# Substitutions in a minibinder against a Pseudomonas DUF6124 family protein

Target sequence: MIKIVPDPPASTSTLAVTLEKPFGTVDSNGLPMFTVRAGIPADDALAHATLLIECAEATAWDVVDNLHLNDKSLVLGLIQQLESAQALIAAVMDQPSPR

Starting binder: YMRRREREELLERLEDAVTKLLEGVERILSELAKSGGDIKTKPIVIDISAEAAAFIVINVVEALLEEEEEEEEEEEEEG

The two are predicted to dock like this:
């Protein structure tokens, strides 16, 4: 009787992958211009989302210095929302297997 | 190691955060469009980047939450 299996199987959520998710402006055929294609490993997808959030934040900081006070407050609020999302993504990505 | 309940709460907070982010971007674009300022392209860059990030995050969060639901069902069958 063989009882040895590969140890440890240890990976958390290694099977989670993206599903097809169209978004953005539709073309003349009614199809959205962009999609999140199916089959991207969750870690890869979240890492790219982090990059996109960093890009949005950098652009927001660039904009804020040229705004009137009311618009500046709106953009500063958006920056807080971007930072909150980024921190939560980082927390999800830092979920190693127990050991 | 993270308890299932704690991980589920983290994933739900992340989904909520990106949903609110989308709402915030929409509000900002609406307000800036009214002013007609010279910086219209930068709000569009923010919108595209945040929208793509939000749809990616929601996609992954829903997949991860579905995986936790399967684990919960397995524990009930064993318990």
């Amino acid at each position: 009787m063989i009882k040895i299996v590969p140890d440890p199987p240890a990976s958390t959520s290694t099977l989670a992958v993206t599903l097809e998710k169209p978004f953005g402006t539709v073309d003349s055929n009614g199809l959205p211009m962009f999609t999140v294609r199916a089959g991207i490993p969750a870690d890869d997808a979240l890492a790219h989302a982090t990059l996109l959030i960093e890009c949005a934040e950098a652009t927001a900081w660039d904009v804020v210095d040229n705004l009137h006070l009311n618009d500046k407050s709106l953009v500063l609020g958006l920056i807080q929302q971007l930072e909150s999302a980024q921190a939560l993504i980082a927390a999800v990505m830092d979920q190693p297997s127990p050991r | 190691y993270m308890r299932r309940r704690e991980r589920e709460e983290l994933l739900e907070r992340l989904e909520d955060a990106v949903t609110k982010l989308l709402e915030g971007v929409e509000r900002i674009l609406s307000e800036l469009a009214k002013s007609g300022g010279d910086i219209k392209t930068k709000p569009i860059v923010i919108d595209i980047s945040a929208e793509a990030a939000a749809f990616i995050v929601i996609n992954v969060v829903e997949a991860l939450l579905e995986e936790e639901e399967e684990e919960e069902e397995e524990e009930e069958e064993e318990g």

All structures and binding changes here were predicted by computation, not observed in experiments.

## L10Q and L14A

Status of L10Q with L14A: predicted affinity fell far below the running best, the starting design. In the binder's first helix, Leu10 had packed on target Ala91 and Val92, and Leu14 on Leu88 and Ile89. The candidate had no reliable pose, plausibly because a polar amide and a small methyl group covered this hydrophobic patch poorly.

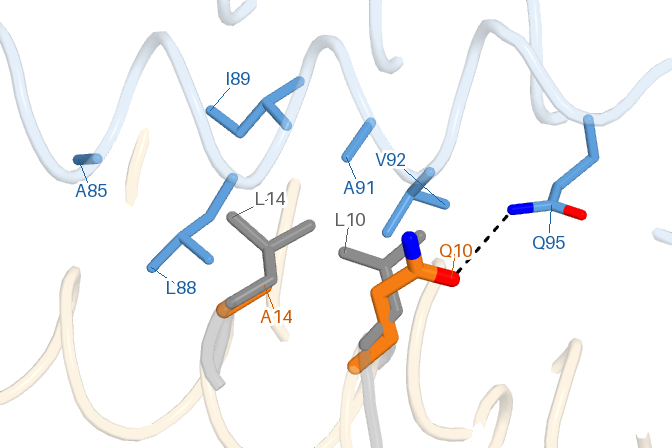
L10Q and L14A near target Leu88, Ile89, Ala91 and Val92, with old side chains gray, new ones orange and target residues blue. In every panel, a dashed line is a polar contact in that particular model; the text counts only contacts that most of the models share.

## R7I and E67M

The modelled grip of the R7I/E67M variant loosened greatly. Arg7 in the first helix had grazed target Ser13, while Glu67 in the second packed against it. Both charges became hydrophobic groups, and the candidate could not be placed confidently. Such modest original contacts did not explain so large a loss.

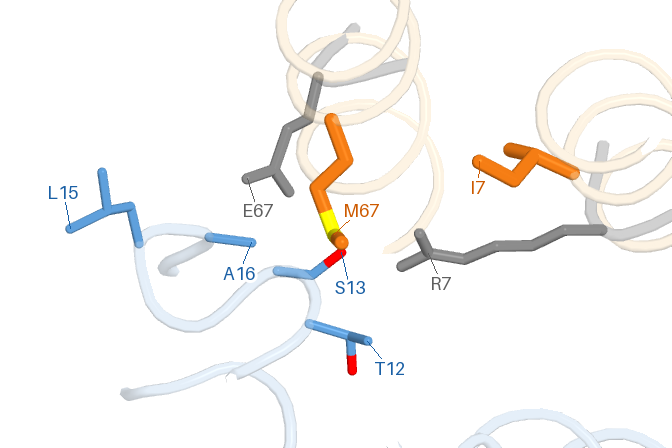
R7I and E67M, overlaid on the earlier pose, near target Ser13 and Ala16.

## A53I and E67D

Predicted affinity for A53I with E67D declined steeply from the running best. Binder Ala53 had nestled against target Ala49, Leu52 and Ile53, where a branched side chain may not have fitted. Aspartate also shortened the residue that had reached target Ser13. No dependable pose emerged to separate these effects.

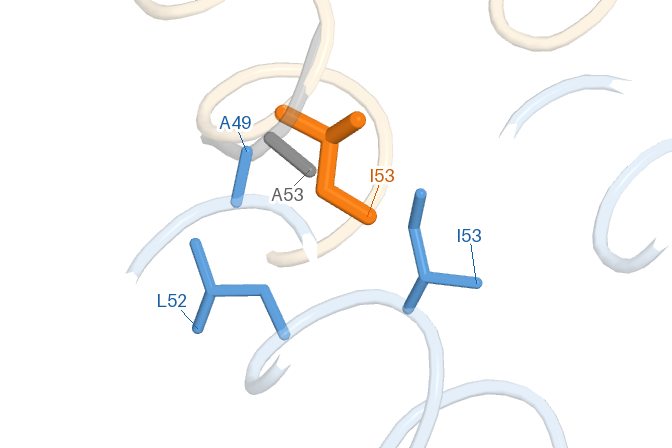
A53I beside target Ala49, Leu52 and Ile53.

## A52W and I56V

The A52W/I56V variant was expected to bind worse. In the second helix, Trp52 kept alanine's contact with target Phe23 and added Phe34, while Val56 still met Ala45 and Ala49. Binder Glu51, however, lost Phe23. The bulky indole may have disturbed its neighbour, or valine may have filled its site less completely.

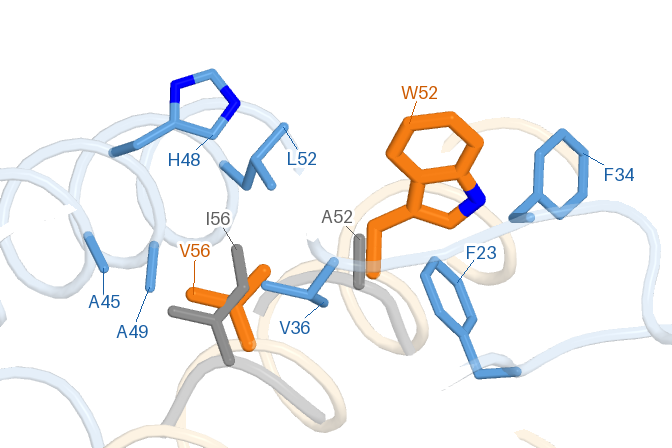
A52W and I56V near target Phe23, Phe34, Ala45 and Ala49.

## K42L and F55N

Status of K42L with F55N: computed affinity dropped sharply. Binder Lys42 had packed on target Thr59 and Val63 and formed a salt bridge with Asp62; leucine kept only Val63. Asn55 still touched target Lys21 and Phe23, but without an aromatic ring. Losing the charge pair and ring probably outweighed the contacts gained elsewhere.

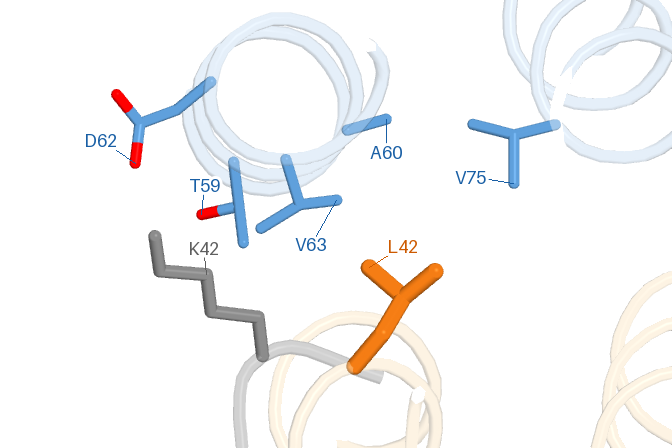
K42L near target Thr59, Asp62 and Val63.

## L14M and V57M

With L14M and V57M, the predicted grip became much weaker. Binder Leu14 and Val57 had converged on target Ile89 from different helices. The methionines gave no trustworthy pose, suggesting that this site needed a particular shape as well as hydrophobicity.

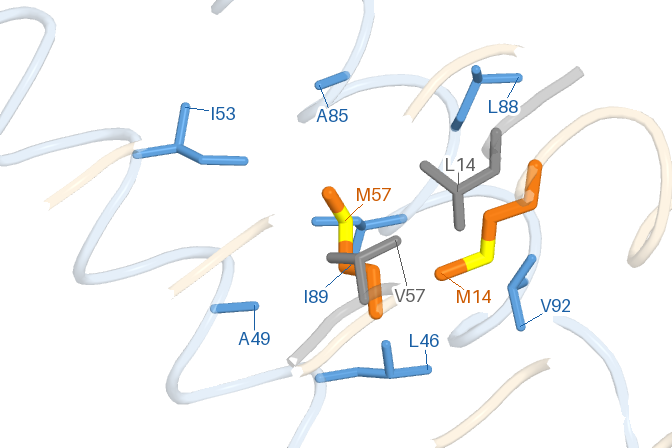
L14M and V57M around target Leu88 and Ile89.

## L32Q and K42M

Predicted affinity for L32Q with K42M declined from the running best. Leu32, late in the first helix, had rested against target Asp71. Neither Gln32 nor Met42 held a steady target contact, although binder Leu14 gained Val92. Removing Lys42 again eliminated the salt bridge to target Asp62, a likely part of the cost.

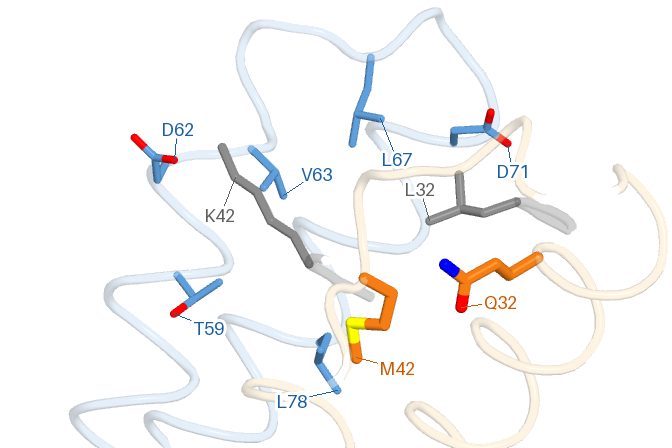
L32Q and K42M near target Thr59, Asp62, Val63 and Asp71.

## A17G and V25I

The model had the A17G/V25I variant binding less well. In the first helix, Gly17 lost alanine's light touch on target Ala85 and Leu88, while Ile25 met Leu78 just as valine had. Glycine may also have destabilized the helix, with no new contact to compensate.

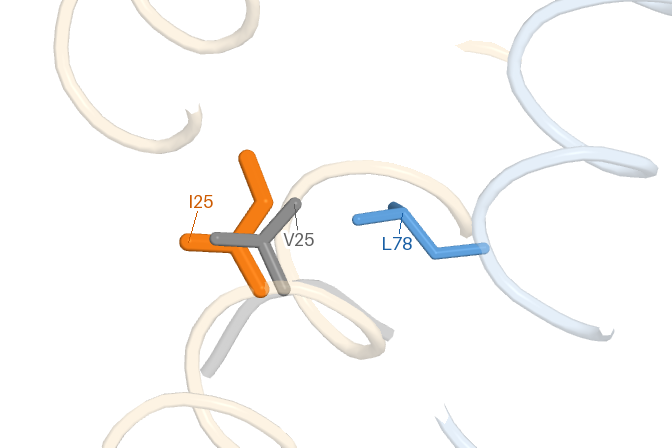
V25I beside target Leu78.

## L11S and L32K

Status of L11S with L32K: predicted affinity was greatly diminished. Serine removed the hydrophobic bulk that binder Leu11 had laid against target Val92. Lys32 could in principle have paired with target Asp71, leucine's former partner, but no credible pose supported that idea.

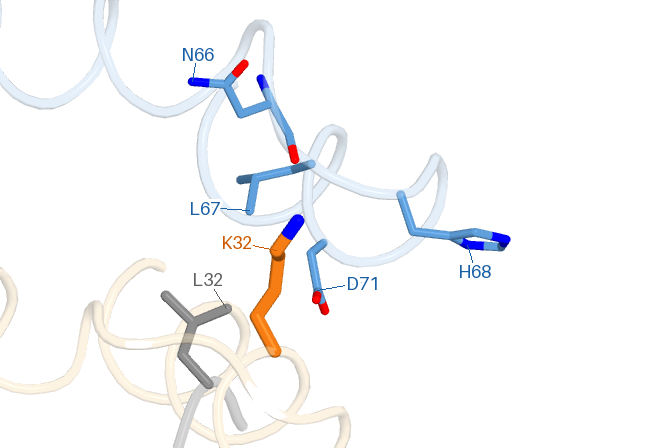
L32K, overlaid on the earlier pose, near target Leu67 and Asp71.

## L14F and E31D

The computed grip of the L14F/E31D variant slackened severely, and its placement was uncertain. A rigid ring replaced the leucine facing target Leu88 and Ile89, and aspartate shortened the glutamate lying on Leu74. Smaller, more flexible and larger replacements for binder Leu14 had now all accompanied large losses, though always with a second substitution.

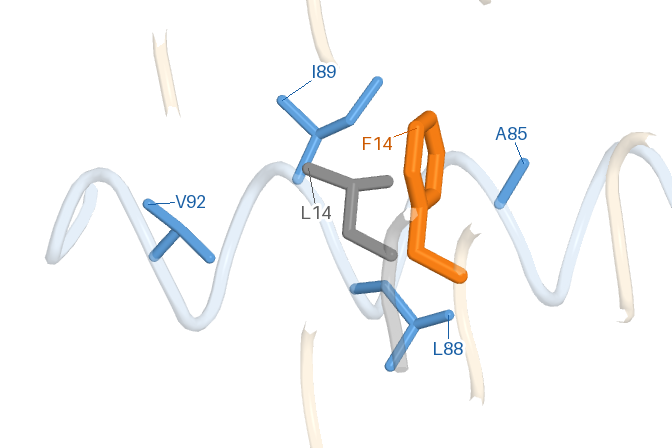
L14F near target Leu88, Ile89 and Val92.

## N59Q and E67K

Modelled affinity for N59Q with E67K fell below the running best. Binder Asn59 had packed on target Thr18 and Leu19 and hydrogen-bonded to the Leu19 backbone. The longer glutamine touched Thr18 and Lys21 but left Leu19. Lys67 exchanged packing on target Ser13 for a hydrogen bond to the Thr14 backbone. Neither this nor gains elsewhere sufficed, perhaps because Leu19 was uncovered.

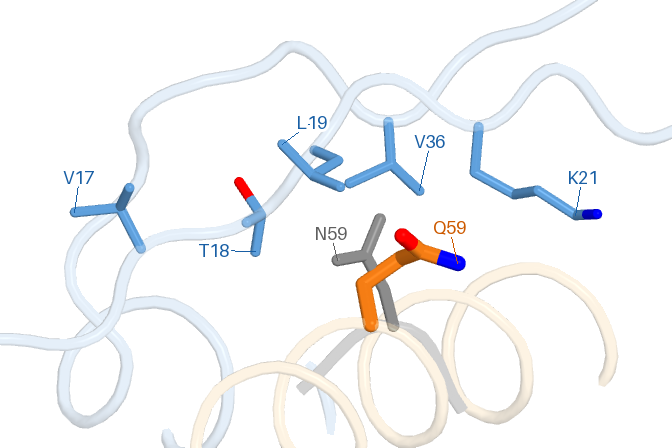
N59Q near target Thr18, Leu19 and Lys21.

## F55Y and N59V

The F55Y/N59V variant was predicted to bind better and became the running best. Tyr55 kept an aromatic ring against target Lys21 and Phe23. Val59 gave up the backbone hydrogen bond but packed on Thr18, Leu19 and Lys21 together. That bond was thus dispensable here, and compact nonpolar packing may have suited the site, although tyrosine could equally have contributed.

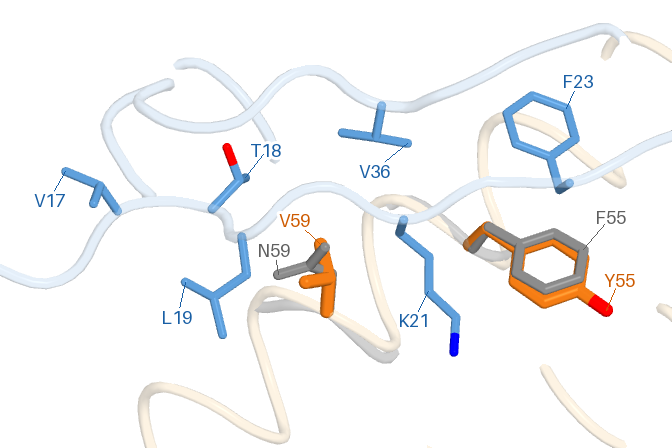
F55Y and N59V near target Thr18, Leu19, Lys21 and Phe23.

## Y1S and E67Q

Status of Y1S with E67Q: predicted affinity improved, and both substitutions were carried forward with F55Y and N59V. Neither residue at the binder's first position contacted the target steadily. Glu67 had only brushed target Ala16 in the running best, and neutral Gln67 brushed Thr14 as well. These faint contacts left the gain unexplained.

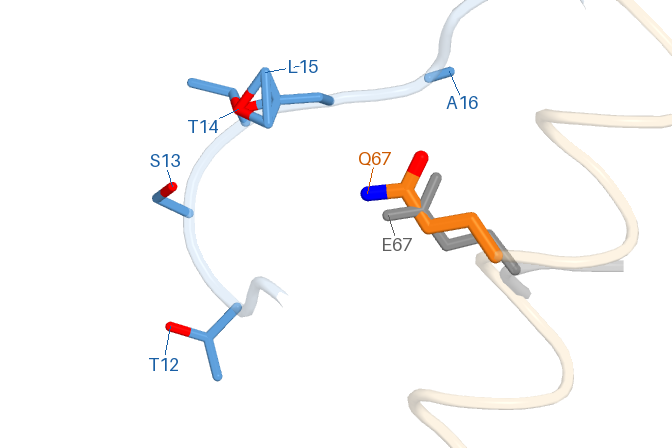
E67Q near target Thr14 and Ala16.

## R27E and A63S

The predicted grip of the R27E/A63S variant loosened. Binder position 27 only skimmed target Leu74, with either charge. Ala63 had lightly touched target Ala16 and Val17, and serine hydrogen-bonded to the Val17 backbone. Serine's weaker helix preference, or added negative charge on an already acidic binder, may have outweighed that bond.

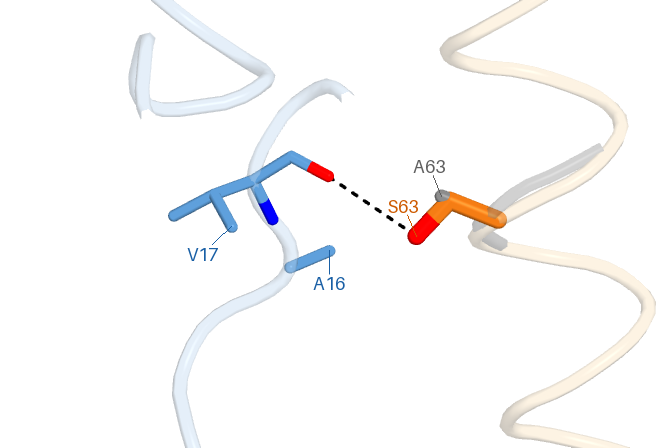
A63S beside target Ala16 and Val17.

## S49T and A52Y

Computed affinity for S49T with A52Y showed no real departure from the running best, so neither was kept. Thr49 packed on target Leu52 instead of serine's partner, Ala56. Tyr52 retained Phe23 and added Val36 and Leu52, and binder Lys42 gained packing on Asp62. A ring therefore fitted at position 52, but the extra contacts brought no net benefit.

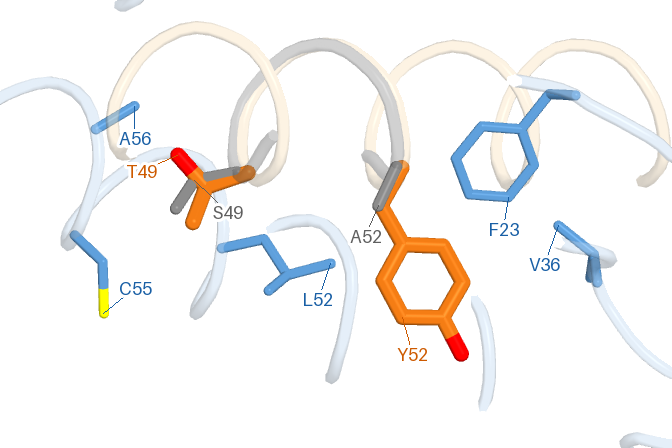
S49T and A52Y near target Phe23, Val36, Leu52 and Ala56.

## L11A and E71M

The L11A/E71M variant was modelled as a weaker binder. Ala11 scarcely reached target Val92, and binder Leu10 lost that contact too. Met71, late in the second helix, packed on target Pro98, which glutamate had only grazed. This peripheral gain apparently could not repay the exposure of Val92.

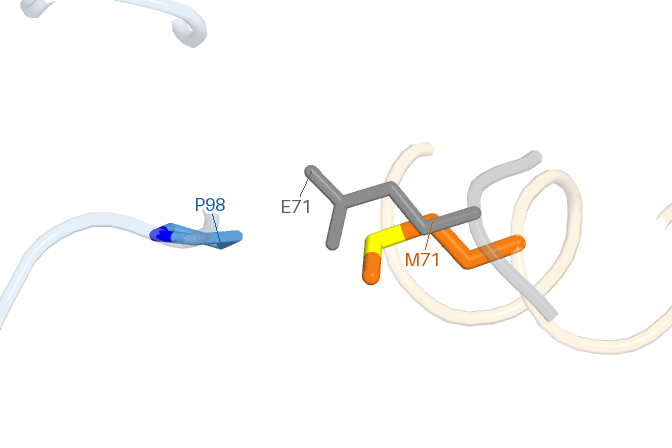
E71M beside target Pro98.

## L10T and E31D

Status of L10T with E31D: predicted affinity stayed about level, and the running best stood. Thr10 traded packing on target Ala91 and Val92 for a hydrogen bond to Gln95, while Asp31 still lay on Leu74. This tolerance suggested that the earlier L10Q/L14A and L14F/E31D losses came mainly from position 14, although the background differed.

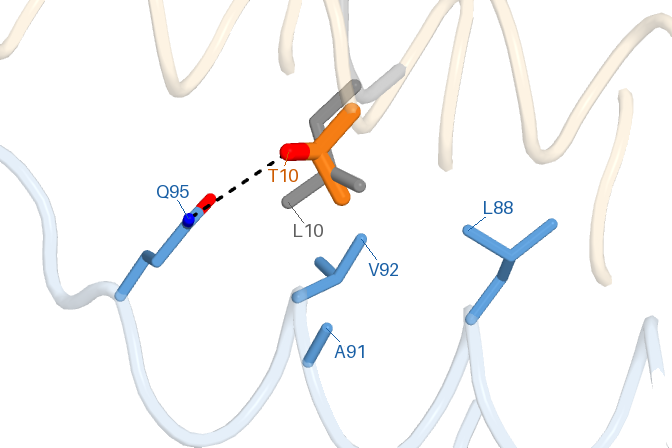
L10T near target Ala91, Val92 and Gln95.

## The resulting design and what the target favors

The overall best carried Y1S, F55Y, N59V and E67Q. It had a confidently modelled interface and was predicted to bind far better than the start.

Final binder: SMRRREREELLERLEDAVTKLLEGVERILSELAKSGGDIKTKPIVIDISAEAAAYIVIVVVEALLEQEEEEEEEEEEEG

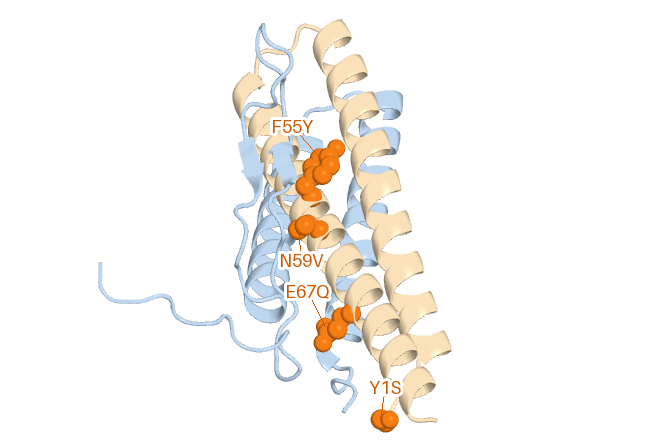
The final complex, with target pale blue, binder pale orange and substituted side chains as orange spheres.

The predictions favored a largely hydrophobic interface along both binder helices. In the first, they favored leucines at 11 and 14 against target Val92, Leu88 and Ile89. Binder Leu21, Val25 and Ile28 continued the stripe around target Leu78, and Leu32 met Asp71. Positions 10 and 31 appeared more forgiving.

In the second helix, the predictions favored Lys42 opposite target Asp62, small Ala53 against Ala49, Leu52 and Ile53, and branched Ile56 and Val57 against Ala45, Ala49 and Ile89. They also favored an aromatic residue at 55 beside target Phe23, valine at 59 against Thr18, Leu19 and Lys21, and, less explicably, glutamine at 67.

Because substitutions came in pairs, individual assignments remained inferences. The predictions argued against replacing Leu14, shrinking Leu11, removing the Lys42 charge, crowding position 53 or putting glycine at 17, and against assuming that an added contact or hydrogen bond would strengthen binding.